A binder for this site on a thioredoxin family protein from a Bacteroidales bacterium faces a surface of mixed chemistry. A tryptophan and a pair of prolines lie near loop backbone, small polar side chains and acidic residues. Covering the nonpolar groups releases ordered water, but any polar group buried along with them needs a new partner to replace the water it loses.

The target sequence is: MEVANSPSVNADSSAPTITVTDGKPVVVDFSASWCPPCQQLKPIFASLTKEFEGRVTMVTVDVDENSDMAAKFDVHSIPTLIFFDANGSQQDRLEGFVPEDVLRSRIENLLNSPN

The starting binder, a helical miniprotein of 85 residues, is: SREVEELYREVAAEMEKYYPGEVEEFADQIREAMRKLLEAGGDREELLRELRRVLASSGNIYDAVLGLKLAVHDIVKRARAEAAQ

Backbone model:
């Protein structure tokens, strides 16, 4: 039913959500071990996980082990980072490798202001 | 098995058109995906159609391998659901 081009949903733009259980925003890194740009991102993501501990939930999701989730969020490229607010709604998305300062800035945007 | 290898060669040949010289590195992953497809009785013509769509939109070999594996996942899931009815 949701796959059909519904007349009432013109753009097919419904963004999937996640369930947030602790009231914190979430950053999901869709990744794979065989993907060199994913491996390049890994230490950056780990460092920022430590920096933002307690304020943001940061999770790496392996696309080989979580194919249904990768499909749900329309992941076509790896790495892909998706940023969810405390209500589980998508607020931002980055595809491909990003440097630490870019990733930090986007996490700060998620935490400080919806803009 | 022979069936896996035959399908692998067909899939790899398609991928080589877009990423010449890059596909062999992923041969084991591609063969494993073909094994999963064949074990589930998945439609190989459907896989090849989906692979061509994936290749037309991918920007690098890593995204192409991801797309292949997700296409196999979707086909296998549907084939198993049909067998259960």
């Amino acid at each position: 039913m949701e796959v059909a081009n519904s007349p009432s949903v013109n753009a097919d733009s419904s963004a999937p959500t996640i369930t947030v259980t602790d009231g914190k925003p979430v950053v999901v890194d869709f990744s794979a071990s065989w993907c060199p740009p994913c491996q390049q991102l890994k230490p950056i993501f780990a460092s920022l996980t430590k920096e933002f501990e307690g304020r943001v939930t940061m999770v790496t999701v392996d696309v080989d082990e979580n194919s249904d989730m990768a499909a749900k969020f329309d992941v076509h490229s790896i790495p892909t980072l998706i940023f969810f607010d405390a209500n589980g709604s998508q607020q931002d998305r980055l595809e491909g490798f990003v440097p630490e300062d870019v990733l930090r800035s986007r996490i700060e945007n998620l935490l400080n202001s919806p803009n | 098995s022979r069936e896996v290898e035959e399908l692998y060669r067909e899939v790899a040949a398609e991928m080589e058109k877009y990423y010449p010289g890059e596909v062999e590195e992923f041969a084991d992953q591609i063969r494993e995906a073909m094994r999963k497809l064949l074990e589930a009785g998945g439609d190989r013509e459907e896989l090849l159609r989906e692979l061509r769509r994936v290749l037309a939109s991918s920007g690098n070999i890593y995204d192409a391998v991801l797309g292949l594996k997700l296409a196999v996942h979707d086909i296998v899931k549907r084939a198993r659901a049909e067998a259960a009815q």

All structures and effects described here come from computational prediction, and none has been checked by experiment.

The starting binder makes most of its contacts through its fourth helix. Its Tyr62 lies against Trp34, Pro36 and Pro37 of the target, and its Phe26, Gln29 and Val65 also touch Trp34. Binder residues Asp63 and Leu66 meet the target loop running from Val75 to Ile78, while Lys69, Leu70, His73 and Lys77 face the stretch around the target's Asp64, Ser67 and Asp68. Every mutation is in the binder, and each mutant is compared with its parent, the best design up to that point.

After p.Gln29Met, in the binder's second helix, the interface is predicted to be more stable. Gln29 both touches the target's Trp34 and forms a hydrogen bond with it. Methionine keeps only the nonpolar contact, and binder Lys69 now also lies against Trp34. A flexible thioether is a reasonable partner for an indole ring, and the hydrogen bond appears dispensable. This mutant becomes the parent.

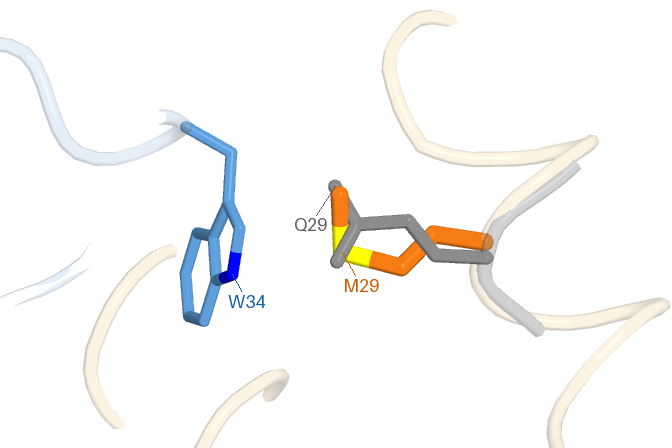
The p.Gln29Met site beside target Trp34, with the old side chain in gray, the new one in orange and the target in blue. In every panel, a dashed line is a polar contact in that particular model; a bond that most other predictions lack is treated as absent in the text.

The predicted outcome of p.Val65Met together with p.His73Arg, both in the fourth helix, is a gain in binding. Met65 touches the target's Trp34, as valine does. His73 contacts target Ser67 and hydrogen-bonds to Asp68, whereas Arg73 lies against both, hydrogen-bonds to Ser67 and forms a salt bridge with Asp68. The charge pairing is an attractive explanation, but the gain cannot be divided between the mutations. Both are carried forward.

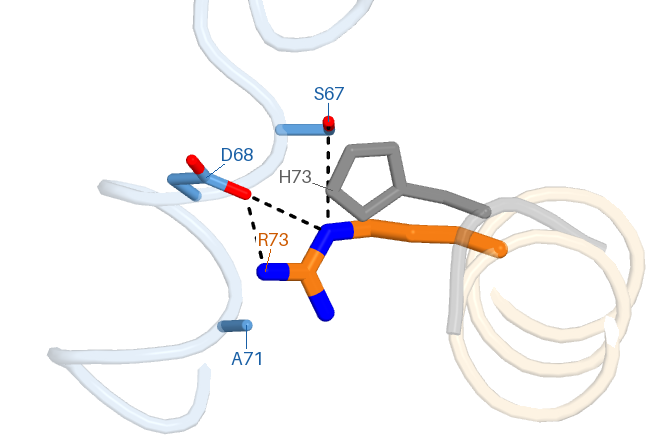
The p.His73Arg site with target Ser67, Asp68 and Ala71.

According to the prediction, the p.Arg73Lys mutant binds far worse than its parent. Lysine still touches the target's Ser67, but loses the hydrogen bond to it and all contact with Asp68. Positive charge alone is evidently insufficient, perhaps because arginine's broad guanidinium group can span neighbouring acceptors in a way that an ammonium group cannot. Arg73 stays.

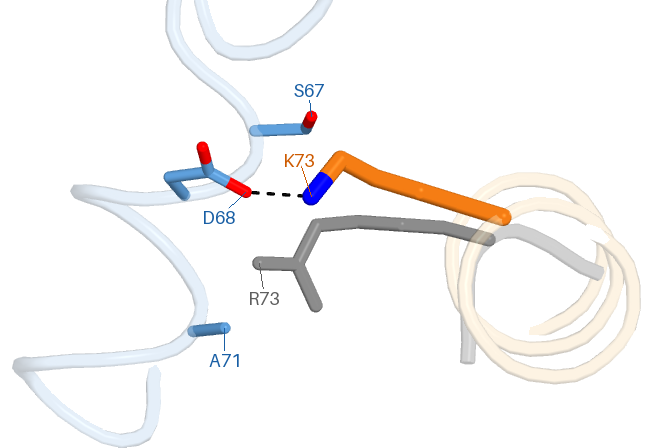
The p.Arg73Lys site with target Ser67, Asp68 and Ala71.

Applied to the fourth helix, p.Asp63Arg is predicted to be severely detrimental to binding. The parent's Asp63 rests against target Ser77 and hydrogen-bonds both to that residue and to the backbone of Ile78. With arginine, the binder can no longer be placed reliably on the target, so there are no new contacts to interpret. A long, positively charged donor is presumably a poor substitute for a short acceptor, and Asp63 is kept.

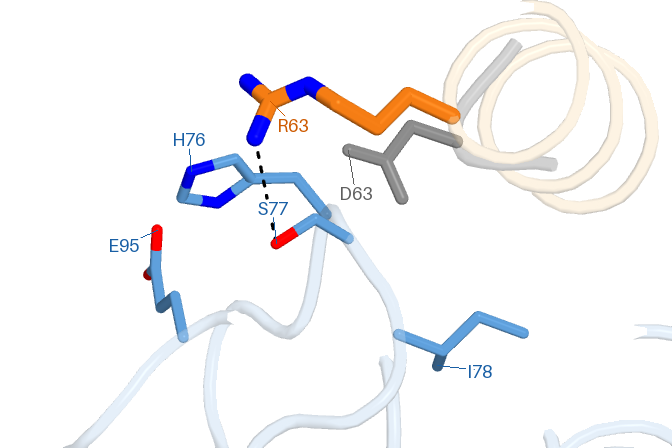
The p.Asp63Arg site with target His76, Ser77, Ile78 and Glu95.

With p.Asp63Gln, the modelled interface is much less stable. Glutamine remains against the target's Ser77 but makes neither of the aspartate's hydrogen bonds. Since even a neutral polar residue fares poorly, the loop seems to call for the carboxylate's charge, its short reach, or both. The parent is unchanged.

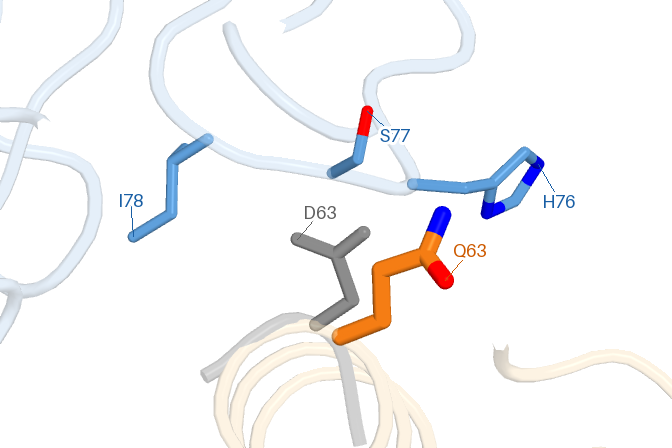
The p.Asp63Gln site with target His76, Ser77 and Ile78.

The computed result of combining p.Leu70Ala and p.Lys77Arg in the fourth helix is a loss of binding. In this parent, Leu70 only grazes the target's Ser67 and Val75, and alanine makes no lasting contact at all. Arg77 preserves the lysine's salt bridge with target Asp68, while binder Arg73 stops lying closely against that aspartate. This pair alone cannot show which mutation is responsible, and neither is adopted.

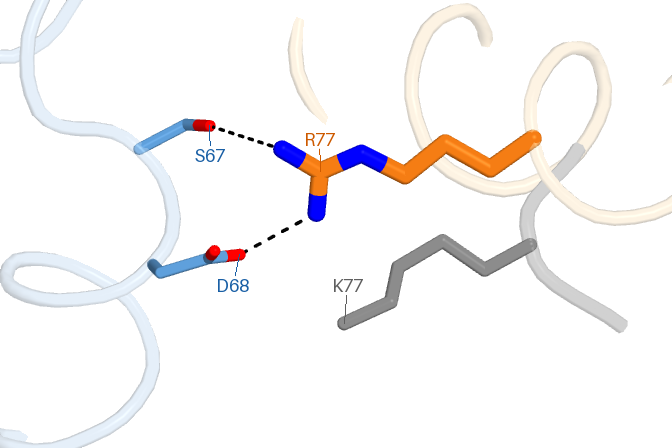
The p.Lys77Arg site with target Ser67 and Asp68.

Made by itself, p.Leu70Ala is also predicted to bind worse than the parent. The light contact with target Ser67 and Val75 disappears, Arg73 again loses its close fit against Asp68, and Lys77 loses its salt bridge to the same residue. Shortening position 70 is therefore enough to incur a cost, possibly because its bulk helps seat the helix for the charged residues further along. The mutation is discarded.

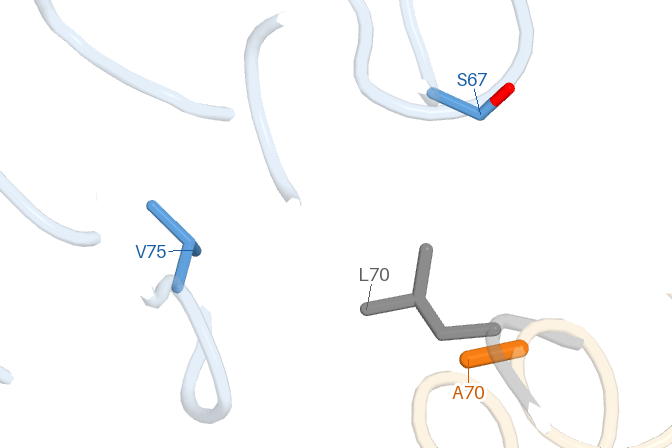
The p.Leu70Ala site with target Ser67 and Val75.

At the same position, p.Leu70Met is expected to benefit binding. In place of leucine's glancing contacts, methionine settles against Ser67 and Ala71 in the target helix. Its longer, unbranched chain probably reaches a surface that leucine covers poorly and alanine leaves open. Met70 joins the parent.

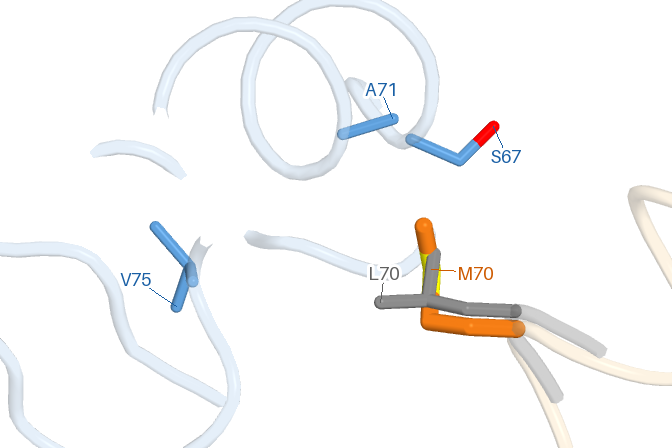
The p.Leu70Met site with target Ser67, Ala71 and Val75.

The interface after p.Met65Tyr is predicted to be far less stable. Tyrosine touches the target's Trp34, as methionine does, but binder Lys69, one helical turn away, loses its own contact with the indole. A rigid ring may crowd a space that accommodates the smaller valine or the more pliable methionine. Met65 is retained.

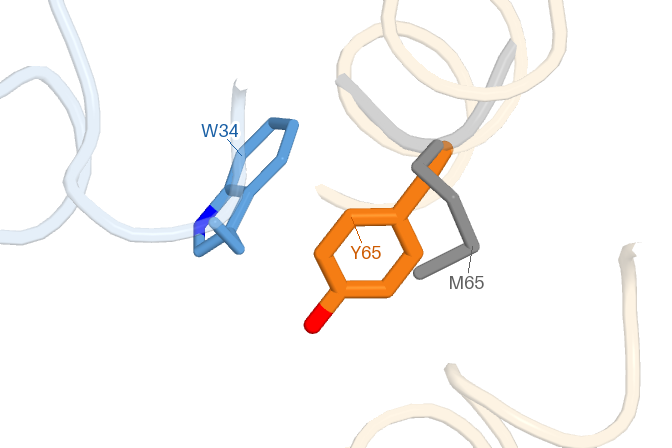
The p.Met65Tyr site with target Trp34.

When p.Arg73Lys is made in the parent that now carries Met70, the predicted outcome is again a loss of binding, though a less severe one. Lysine abandons the target's Ser67 and Asp68 and hydrogen-bonds to the backbone of Asp64. Binder Met70 trades its contact with Ser67 for one with target Ala70, and Lys77 loses its salt bridge with Asp68. The new hydrogen bond apparently cannot replace the network around arginine, which remains in place.

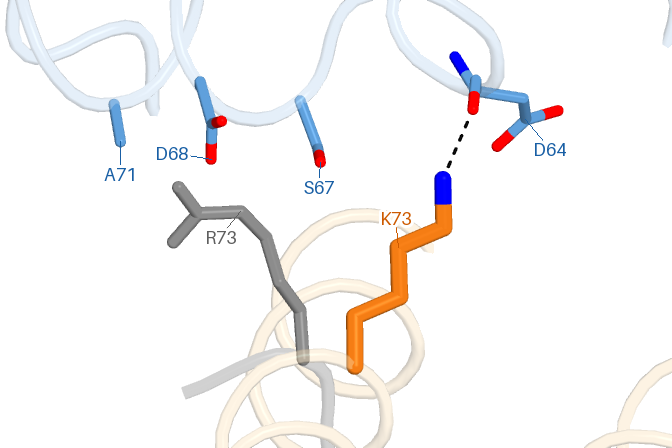
The p.Arg73Lys site with target Asp64, Ser67, Asp68 and Ala71.

The model has the p.Tyr62Arg mutant binding far worse than the parent. By this stage Tyr62, in the fourth helix, rests on the target's Pro36 and Pro37. Arginine touches both and adds Cys35, but binder Leu66 loses contact with target Ile78. Proline rings associate well with aromatic faces, and arginine probably brings to this nonpolar patch a charge that finds no partner. Tyr62 is kept.

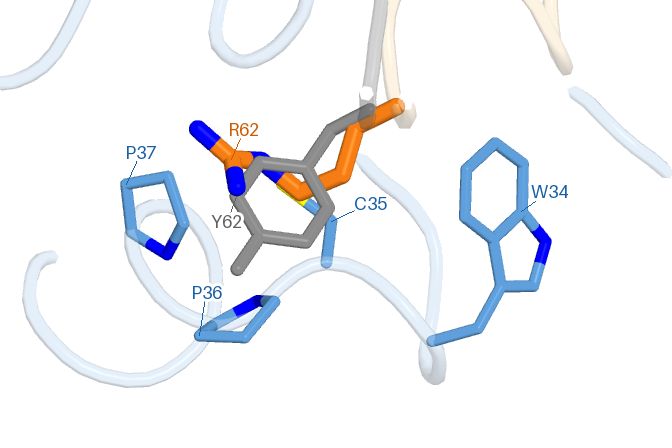
The p.Tyr62Arg site with target Trp34, Cys35, Pro36 and Pro37.

In the second helix, p.Met29Trp is predicted to be strongly detrimental. Both the old and the new side chain lie against the target's Trp34, so the contacts do not explain the loss. A second indole may simply be too bulky here. Met29 stays.

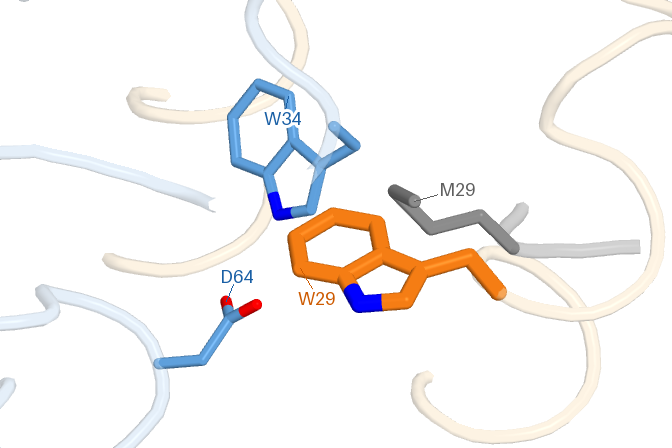
The p.Met29Trp site with target Trp34 and Asp64.

After p.Leu66Ile, the computed interface is much less stable. Leu66, in the fourth helix, touches the target's Val63 and the whole stretch from Val75 to Ile78. Isoleucine gives up Val75 and Ser77 and picks up Trp34, which binder Phe26 and Tyr62 now also touch. Further along the helix, Met70 loses contact with target Ser67, and Arg73 loses its hydrogen bond to it. Branching next to the backbone may shift how the helix sits, even at an unchanged side-chain size. Leu66 is retained.

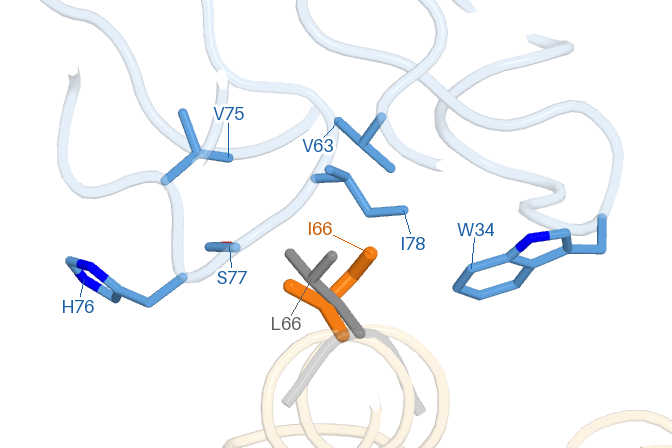
The p.Leu66Ile site with target Trp34, Val63 and Val75 to Ile78.

The predicted consequence of p.Lys69Gly is a large loss of binding. Lys69 lays its side chain against the target's Trp34 and forms a salt bridge with Asp64, and the glycine mutant yields no trustworthy arrangement of the complex. Glycine removes both interactions and also tends to destabilize helices, so the cause could be lost contact, a weakened fourth helix, or both. The mutation is dropped.

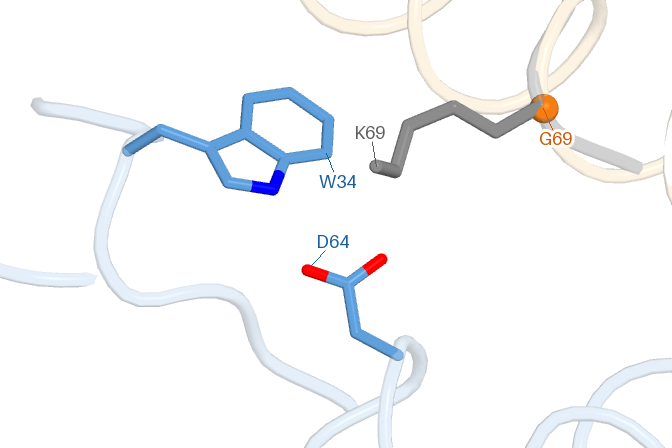
The p.Lys69Gly mutant laid onto its parent's pose, with target Trp34 and Asp64.

According to the prediction, the reversion p.Met29Gln binds about as well as the parent. Glutamine lies against the target's Trp34 without the hydrogen bond seen in the starting design, and binder Phe26 regains contact with that ring. Methionine's earlier advantage thus seems to depend on the surrounding residues, and either flexible, medium-sized side chain now serves. Met29 remains in the parent.

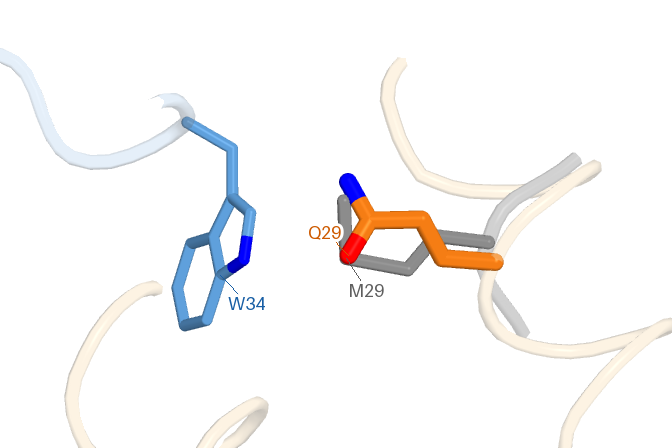
The p.Met29Gln site with target Trp34.

Applied to this binder, p.Leu66Tyr is predicted to be roughly neutral. Tyrosine keeps the leucine's contacts with target Val63, Val75, His76 and Ile78, exchanges Ser77 for Trp34, and hydrogen-bonds to the backbone of Val75. Binder Phe26 also touches Trp34. Like leucine, and unlike isoleucine, tyrosine is unbranched at its beta carbon, which suggests that shape matters more than volume here. With no clear gain, the parent keeps Leu66.

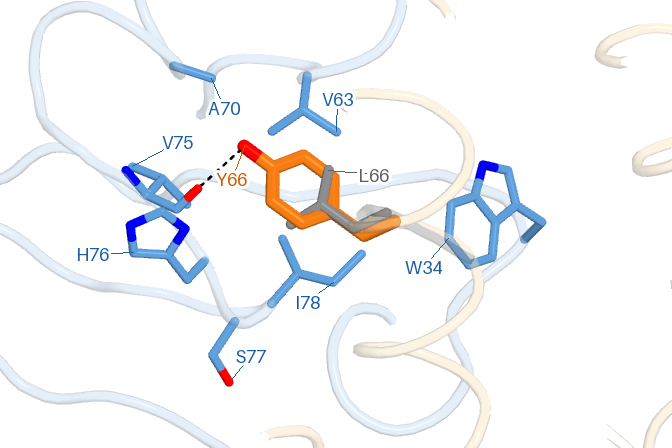
The p.Leu66Tyr site with target Trp34, Val63, Ala70 and Val75 to Ile78.

With p.Tyr62Trp and p.Asp63Gly together, the interface is predicted to be far less stable. Trp62 extends beyond the target's two prolines to Trp34, Cys35 and Ile78, but Gly63 loses the aspartate's hydrogen bonds and only brushes the loop. Binder Asn60 gains a hydrogen bond to the Ile78 backbone, while Leu66 loses contact with His76, Ser77 and Ile78. The other mutants at position 63 make the missing aspartate a likely contributor, although neither mutation is isolated here. Neither is kept.

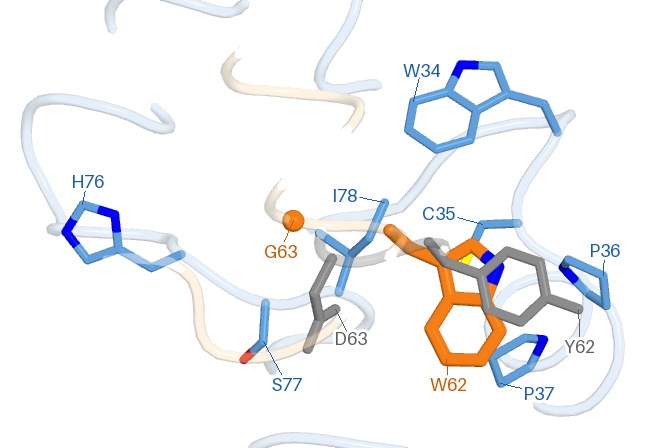
The p.Tyr62Trp and p.Asp63Gly sites with target Trp34 to Pro37 and His76 to Ile78.

The best design overall carries p.Gln29Met, p.Val65Met, p.Leu70Met and p.His73Arg. It is predicted to bind far better than the starting design, and its interface is modelled with confidence.

Its sequence is: SREVEELYREVAAEMEKYYPGEVEEFADMIREAMRKLLEAGGDREELLRELRRVLASSGNIYDAMLGLKMAVRDIVKRARAEAAQ

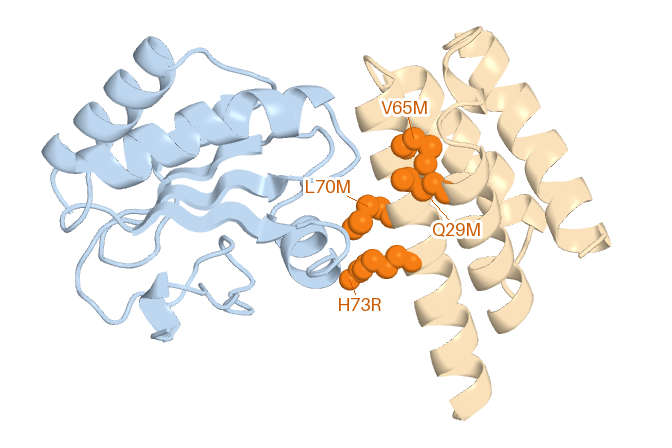
The whole final complex, with the target in pale blue, the binder in pale orange and the side chains that differ from the start as orange spheres.

For this target, the predictions favor a binder helix that combines fitted nonpolar contacts with precisely placed charges. At binder position 62, they prefer tyrosine over arginine against the target's prolines. Position 63 calls for aspartate, which hydrogen-bonds to target Ser77 and the Ile78 backbone, and position 66 for leucine or tyrosine along the same loop, with isoleucine to be avoided. Around the target's Trp34, flexible side chains are favored: methionine or glutamine at 29, methionine at 65, and lysine at 69, which also pairs with target Asp64. Tryptophan at 29, tyrosine at 65 and glycine at 69 are all predicted to be costly. Against the target helix, the models favor methionine at 70 to reach Ser67 and Ala71, and arginine at 73 to engage Ser67 and Asp68, with Lys77 supplying a further salt bridge to Asp68. They disfavor shortening position 70 to alanine or treating lysine as a substitute for Arg73.